Scientist: The target is a bacterial Rrf2 family transcriptional regulator: MATNCRFAFGVHVMSVLALNPEENYSSDTLGHTVNTNPVVIRRLLLDLKEAGLVETQRGPGGGAKLARAADEINLAQIYRAASGEVEPFGEHPHQPAQCCQVGREIKHVLERVSESARRAVEAEFEAVTLADVLSEIKNPVPL

The starting minibinder is: DDDDDDDDIESALDAVFVLALILARLAARRFRRLYERARNTKDGEELEEIEREFREQARRAAAVMLFFASQMMEAAQG

Backbone model:
């Protein structure tokens, strides 16, 4: 089964829409530009639309475009729309046995480390806008 | 052929890699700005604030790189 990389594809699709915000993009065009299957793009666009990040128009000259300005969209919004509310480092419920004191202490340490990393990722995604991503794509600053 | 899995895996790896690079570059710009602020101040309290902000940004950058490493591993497994 293919892994869930919908967040990365979501940011890429949103970046393409933001480069030409007045233009409507078909799923075929986005699939070609993003180099992925148009079926994946169509499903992703539905989720982004449901989240209020994209709007669509039917008919000739129709397609998808941003529903908000790029500086009003952050990566956390794209992540939630694309990943179906699965948190960063999402749950995979395998835990050490809790029948002994050492096992309980290891579990608590792992939970604290994972939660701290998750919060740091979420804070970064909230702080980075689609406009920031565009700026790096258009005018990469030398390090 | 109808086997899109290999093409999907490569596309997914490329998308995750590119996004990770963009975020790494944005983080590097923030570190550069903190460095420039530190060079331009003589106020010890401001320097302590800059150090705290540097630590927070470093923690975020490390967590984000770990997250994208896990995403790349998931993409490679299909």
């Amino acid at each position: 089964m293919a892994t869930n990389c919908r967040f990365a594809f979501g940011v890429h699709v949103m970046s393409v829409l933001a480069l030409n915000p007045e233009e409507n993009y078909s799923s075929d065009t986005l699939g070609h530009t993003v180099n992925t299957n148009p079926v994946v793009i169509r499903r992703l666009l539905l989720d982004l639309k449901e989240a209020g990040l994209v709007e669509t128009q039917r008919g000739p000259g129709g397609g998808a475009k941003l529903a908000r300005a790029a500086d009003e969209i952050n990566l956390a919004q794209i992540y939630r729309a694309a990943s179906g509310e699965v948190e960063p480092f999402g749950e995979h419920p395998h835990q050490p046995a809790q029948c002994c004191q050492v096992g309980r202490e290891i579990k608590h340490v792992l939970e604290r480390v994972s939660e701290s990393a998750r919060r740091a990722v979420e804070a970064e995604f909230e702080a980075v806008t689609l406009a920031d991503v565009l700026s790096e794509i258009k005018n990469p600053v030398p390090l | 052929d109808d086997d899109d899995d290999d093409d999907d895996i490569e596309s997914a790896l490329d998308a995750v890699f590119v996004l990770a690079l963009i975020l790494a570059r944005l983080a590097a710009r923030r570190f550069r700005r903190l460095y420039e602020r530190a060079r331009n101040t003589k106020d010890g309290e401001e320097l302590e604030e800059i150090e705290r902000e540097f630590r927070e940004q470093a923690r975020r950058a490390a967590a984000v790189m770990l997250f994208f490493a896990s995403q790349m591993m998931e993409a490679a497994q299909g």

How does it sit?

Colleague: Its first helix runs from target Cys5 and Phe9 toward Glu136 and the tail. Its second lies along target Ser116 to Glu124, setting binder Phe67 among aromatic side chains. Every structure and binding effect here is computed, not measured. Each design builds on the best so far, the reference.

Scientist: Binder Leu19 rests on target Phe7, Ala8 and Val11, Gln57 grazes Glu124, and Arg60 meets Ala120 and Ala123. Does Leu19Lys/Gln57Glu/Arg60Met sacrifice binding strength?

Colleague: Yes, predicted strength falls sharply, and no reliable pose emerges. Burying lysine's charge in a hydrophobic patch is a plausible cause.

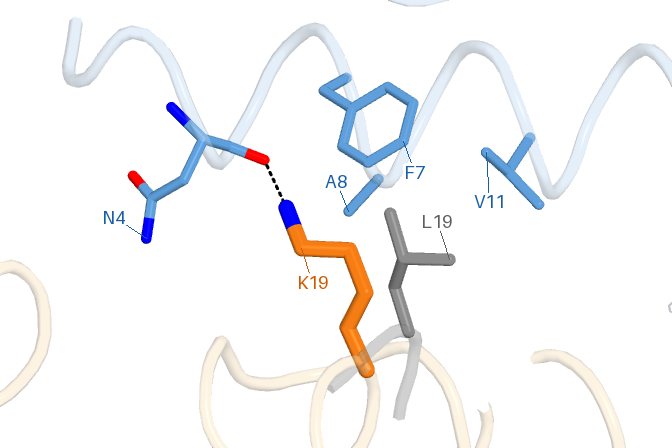
Leu19Lys near target Phe7, Ala8 and Val11, with the old side chain gray, the new orange and target residues blue. The close-ups each come from a single predicted structure, whose polar contacts are dashed; the discussion ignores those that don't recur across predictions.

Scientist: Binder Ile22 touches target Val133, Glu136 and Ile137, and Ala63 touches Ala117. How does Ile22Glu/Ala63Ile change binding?

Colleague: It severely erodes predicted binding, leaving the pose uncertain. Glutamate may repel target Glu136, and isoleucine may crowd alanine's space.

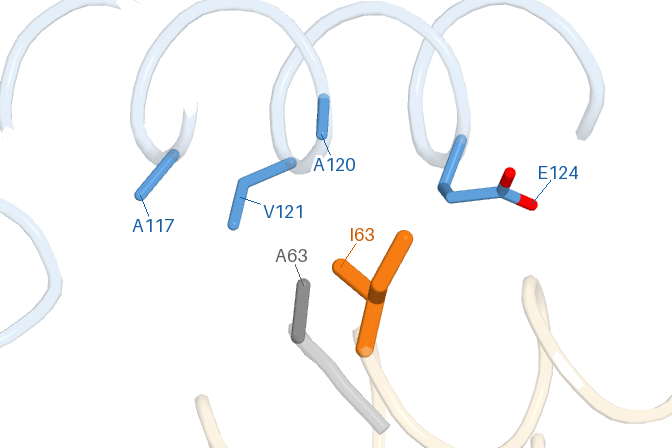
Ala63Ile near target Ala117, Ala120 and Val121.

Scientist: Binder Arg60 covers target Ala120 and Ala123, while Glu74 has no steady partner. Is binding impaired by Arg60Leu/Glu74Val?

Colleague: Yes, heavily, in the prediction. Val74 finds target Asn4, but Leu60 keeps only Ala120, and binder Arg59 loses its hydrogen bonds to Ser116. Arginine's reach and charge may suit this spot near target Glu124.

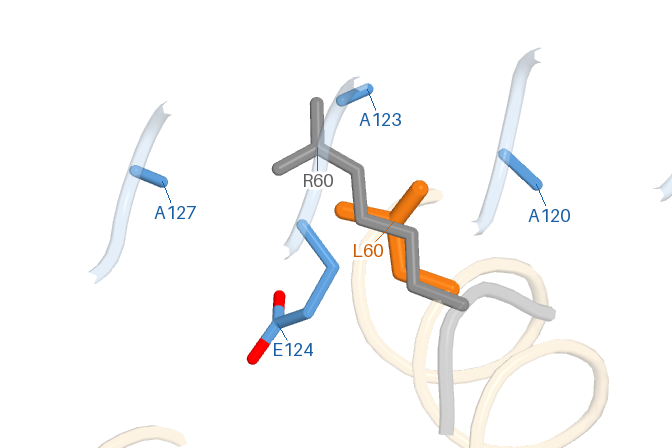
Arg60Leu near target Ala120, Ala123 and Glu124.

Scientist: Binder Ser11 hydrogen-bonds to target Asn35's backbone, Val16 touches Cys5, and Arg29 pairs with Glu136 and touches Val141. Can you tell me whether Ser11Gln/Val16Leu/Arg29Leu damages the interface?

Colleague: No, predicted binding holds, and the reference stays. Gln11 keeps the hydrogen bond, Leu16 shifts to target Ala8, and Leu29 retains Val141. The lost salt bridge seems dispensable.

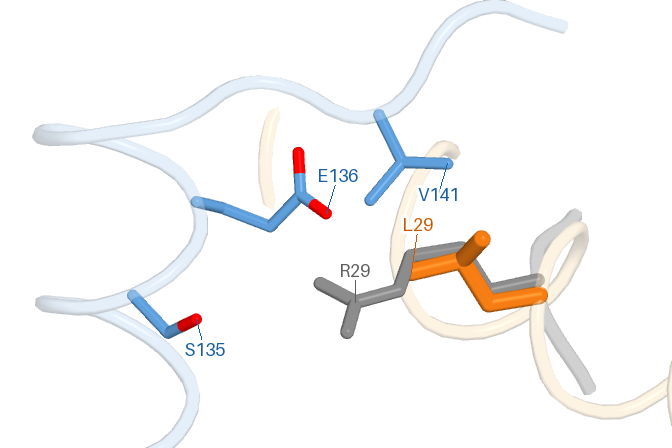
Arg29Leu near target Glu136 and Val141.

Scientist: Binder Ile22 sits on target Val133, Glu136 and Ile137, Ser70 skims Phe89, and Gly78 skims Met1. Is Ile22Leu/Ser70Asn/Gly78Gln predicted to be the better binder?

Colleague: No, predicted worse. Leu22 keeps the same partners, and the other swaps barely engage. Binder Arg59 loses its bonds to target Ser116, but the contacts identify no culprit.

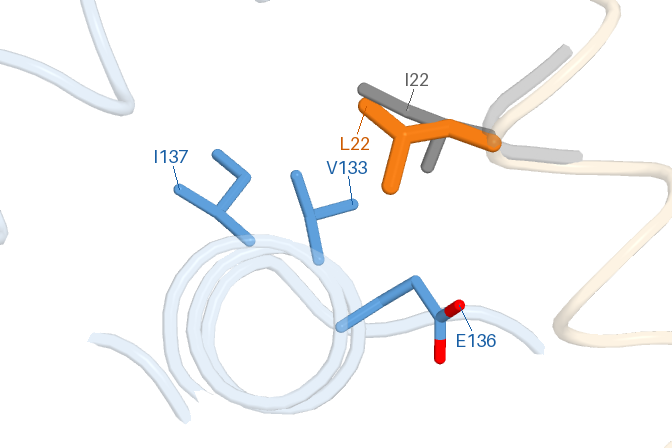
Ile22Leu near target Val133, Glu136 and Ile137.

Scientist: Binder Gln57 brushes target Glu124, and Arg60 lies on Ala120 and Ala123. Does Gln57Ile/Arg60Glu sacrifice strength?

Colleague: Yes, a great deal of predicted strength. Ile57 finds no steady partner, and Glu60 sits close to target Glu124, where like charges probably repel.

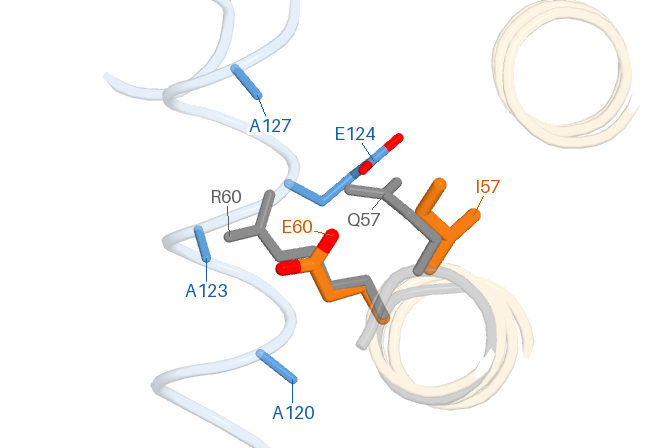
Gln57Ile/Arg60Glu near target Ala120, Ala123 and Glu124.

Scientist: Binder Leu26 leans on target Asp132 and Glu136, while Ala75 hardly reaches Cys5. What does Leu26Ile/Ala75Ile do to binding?

Colleague: It boosts predicted binding and becomes the reference. Ile26 adds target Val128, Ile75 settles against Asn4 and Cys5, and binder Leu23 and Phe68 gain Phe125. Fuller hydrophobic packing probably helps, though either swap could be responsible.

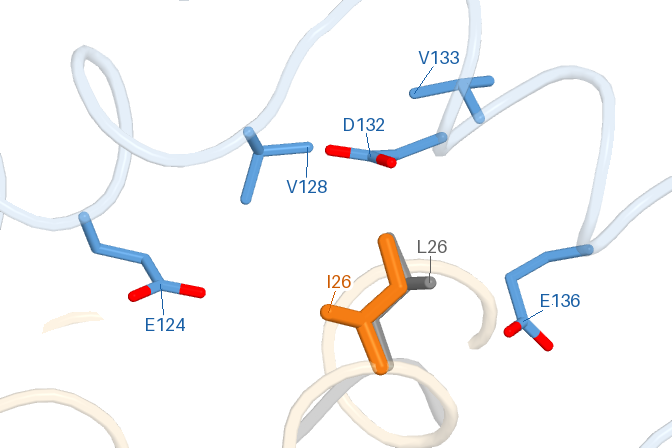
Leu26Ile near target Val128, Asp132 and Glu136.

Scientist: Binder Leu19 contacts target Phe7, Ala8 and Val11, and Leu23 contacts Leu75, Phe125 and Val128. Does Leu19Phe/Leu23Met impair binding?

Colleague: Yes, predicted binding is greatly impaired. Phe19 adds target Leu75, Met23 trades Phe125 for Glu124, and binder Phe68 loses Phe7 and Phe125. The reshaped side chains may disrupt a snug core.

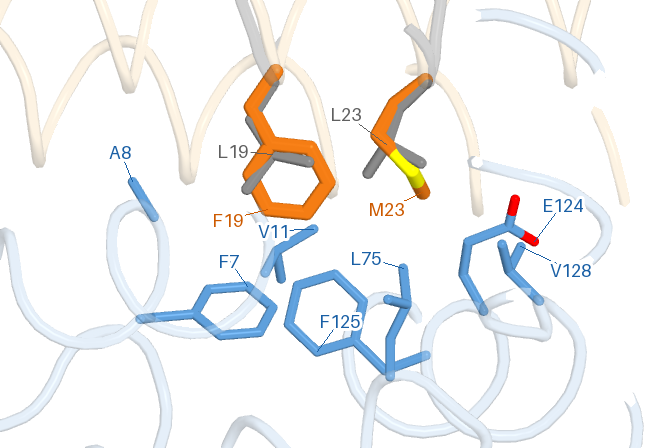
Leu19Phe/Leu23Met near target Phe7, Leu75 and Phe125.

Scientist: Binder Arg25 pairs with target Glu136 and touches Val141, while Ile75 rests on Asn4 and Cys5. Would Arg25Pro/Ile75Ser damage the interface?

Colleague: Yes, binding is expected to suffer severely. Pro25 keeps those neighbors without the salt bridge and may distort the helix. Ser75 looks too small, barely reaching its partners.

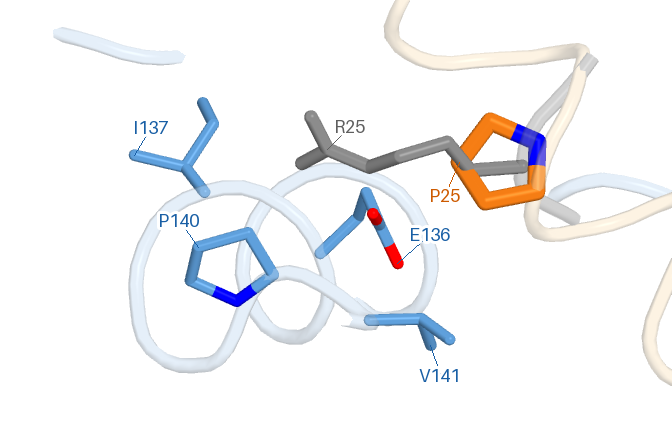
Arg25Pro near target Glu136 and Val141.

Scientist: Binder Ile22 meets target Val133 and Glu136, and Glu74 hydrogen-bonds to Asn4. Is Ile22Val/Glu74Ala predicted to bind better?

Colleague: No, predicted comparable, so the reference stays. Val22 keeps both partners, perhaps because it branches like isoleucine. Ala74 gives up the hydrogen bond at no evident cost.

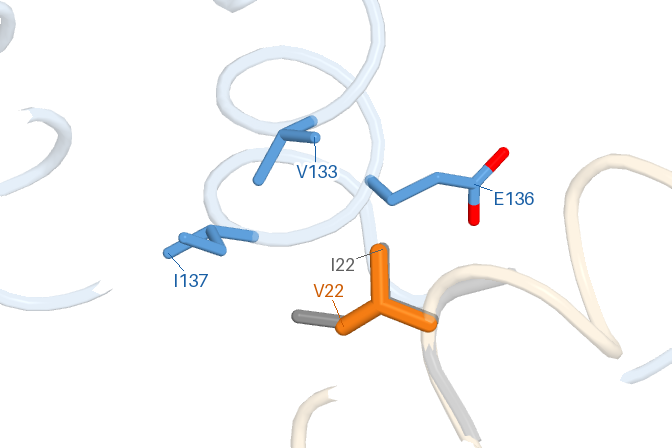
Ile22Val near target Val133, Glu136 and Ile137.

Scientist: Binder Ala15 touches target Phe9, and Val16 just reaches Ala8. Does Ala15Val/Val16Ile cost binding strength?

Colleague: Yes, predicted strength drops. Val15 moves to target Ala8 and His12, Ile16 packs against Phe7 and Ala8, and binder Ser11 loses its bond to Asn35. Added bulk may displace the helix.

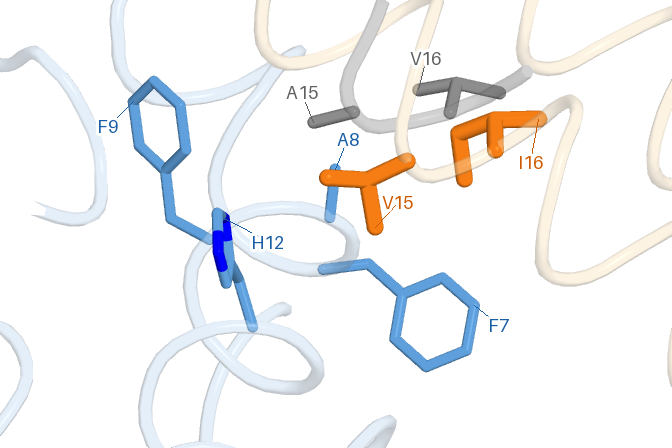
Ala15Val/Val16Ile near target Phe7, Ala8, Phe9 and His12.

Scientist: Binder Ser11 bonds to target Asn35's backbone, Arg59 now only grazes Ser116 and Ala120, and Gly78 has no steady partner. How does Ser11Thr/Arg59Tyr/Gly78Gln affect binding?

Colleague: It boosts predicted binding, making this the reference. Thr11 hydrogen-bonds to target Asn35 and packs against it and Phe9. Tyr59 covers Ser116, Ala117 and Ala120, hydrogen-bonding to Ser116 and Ala117's backbone. Gln78 only brushes the target, so the others likelier contribute, each combining a hydroxyl with more packing.

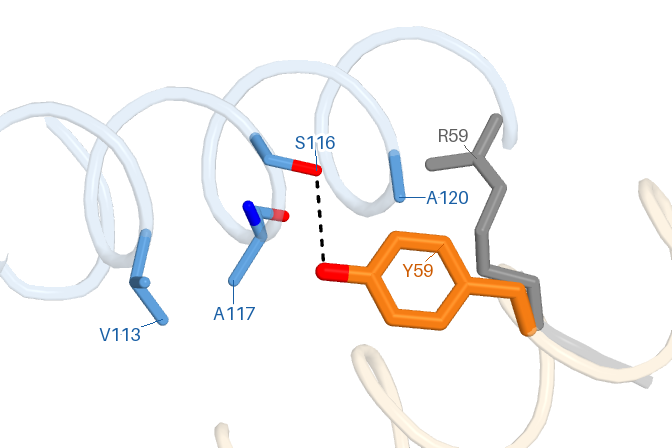
Arg59Tyr near target Ser116, Ala117 and Ala120.

Scientist: Binder Arg29 pairs with target Glu136 and bonds to Val141's backbone, while Arg33 has no lasting contact. Is binding impaired by Arg29Ser/Arg33Lys?

Colleague: No, it's preserved in the prediction, and the reference stands. Ser29 merely skims target Val141 and Leu143, and Lys33 stays unengaged. Binder Arg25 may suffice to pair with Glu136.

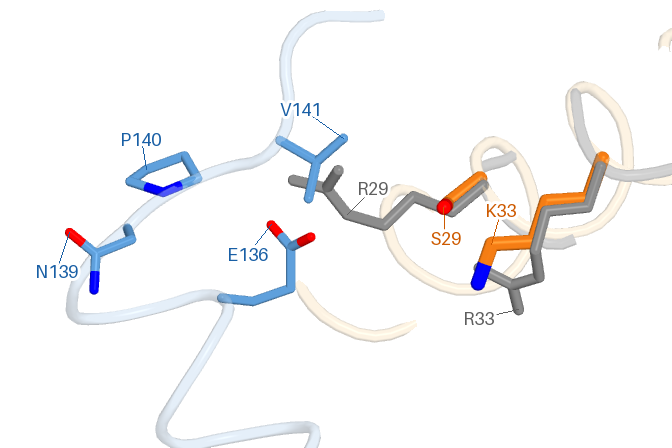
Arg29Ser/Arg33Lys near target Glu136 and Val141.

Scientist: Binder Val64 sits against target Val121 and Glu124, and Ile75 against Asn4 and Cys5. Can you say whether Val64Trp/Ile75Met harms the interface?

Colleague: Yes, predicted binding suffers greatly. Trp64 leaves target Val121, reaches Phe125 and Val128, and bonds to Glu124's backbone, while Met75 loses Cys5. Binder Ile26 loses Val128, suggesting the large ring displaces existing packing.

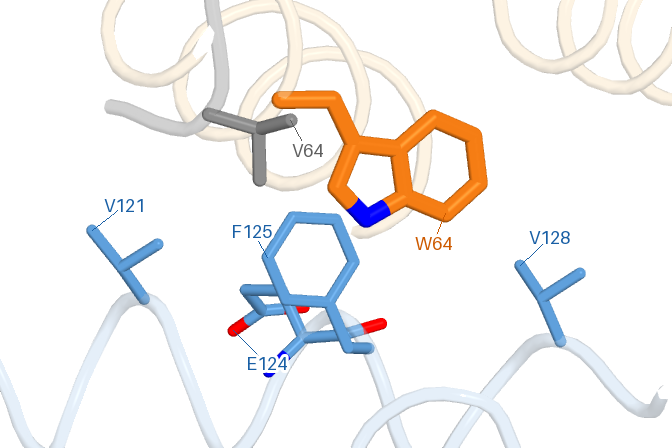
Val64Trp near target Val121, Glu124, Phe125 and Val128.

Scientist: Binder Ala12 touches target Cys5, and Ala63 touches Ala117. Is Ala12Arg/Ala63Lys predicted to be the better binder?

Colleague: No, predicted far worse. Arg12 adds target Ala2, and Lys63 leaves Ala117 for a salt bridge with Glu124, but binder Thr11 loses Phe9 and Asn35. Long side chains may prevent close seating.

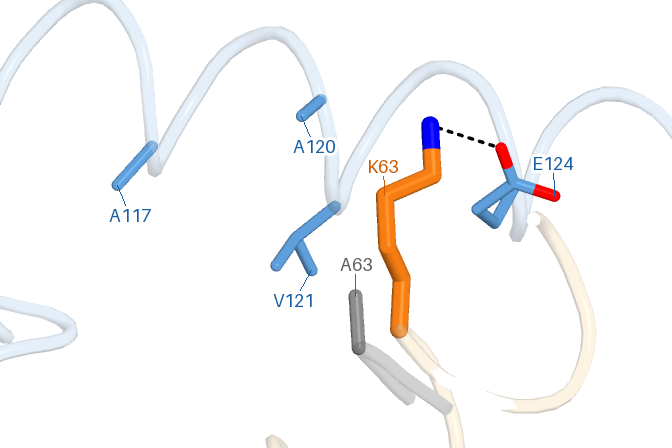
Ala63Lys near target Ala117 and Glu124.

Scientist: Binder Ile22 contacts target Val133, Glu136 and Ile137, Phe67 nestles among Tyr79, Pro88, Phe89, Val121 and Phe125, and Gln78 brushes Ala2 and Asn4. Does Ile22Arg/Phe67Met/Gln78Tyr sacrifice strength?

Colleague: Yes, predicted strength declines. Met67 loses target Tyr79, and Tyr78 has no steady contact. Arg22 keeps its neighbors, but binder Arg25 loses its salt bridge. That loss or the missing aromatic ring could be responsible.

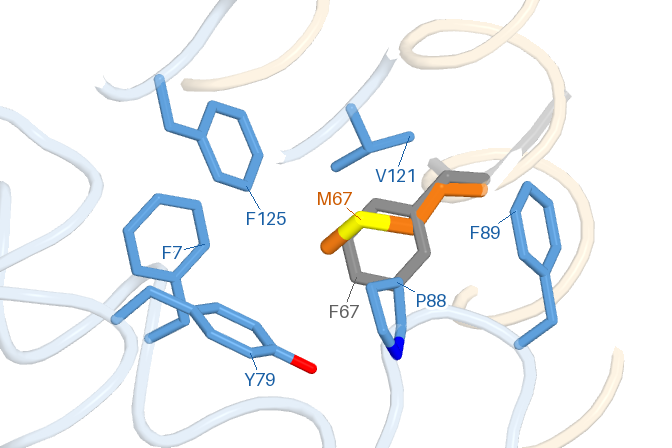
Phe67Met near target Tyr79, Phe89 and Phe125.

Scientist: Which design is best overall?

Colleague: The one carrying Ser11Thr/Leu26Ile/Arg59Tyr/Ala75Ile/Gly78Gln, predicted to bind far better than the start, with a confidently modelled interface: DDDDDDDDIETALDAVFVLALILARIAARRFRRLYERARNTKDGEELEEIEREFREQAYRAAAVMLFFASQMMEIAQQ

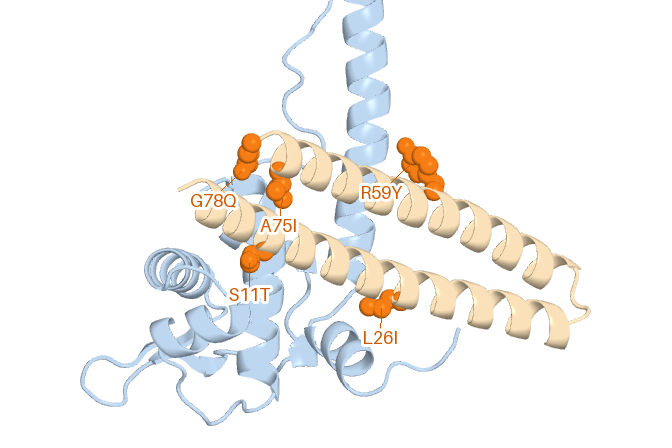
The final complex, with the target pale blue, the binder pale orange and side chains differing from the start as orange spheres.

Scientist: What does this target want from a binder?

Colleague: The predictions favor a closely fitted hydrophobic core: binder Leu19 on target Phe7, Leu23 and Ile26 on Val128, Val64 on Val121, Phe67 in the aromatic pocket, and isoleucine or valine at binder position 22. Around it, they favor binder Thr11 and Tyr59 for packing with hydrogen bonds, Ile75 against target Cys5, and Arg25 and Arg60 facing target Glu136 and Glu124. Binder positions 29, 33 and 74 look tolerant.

Since swaps came in groups, individual preferences are inferences. The predictions disfavor enlarging binder Ala12, Ala15, Ala63 or Val64, charging positions 19 or 22, putting proline within the helix, and placing an acid beside target Glu124.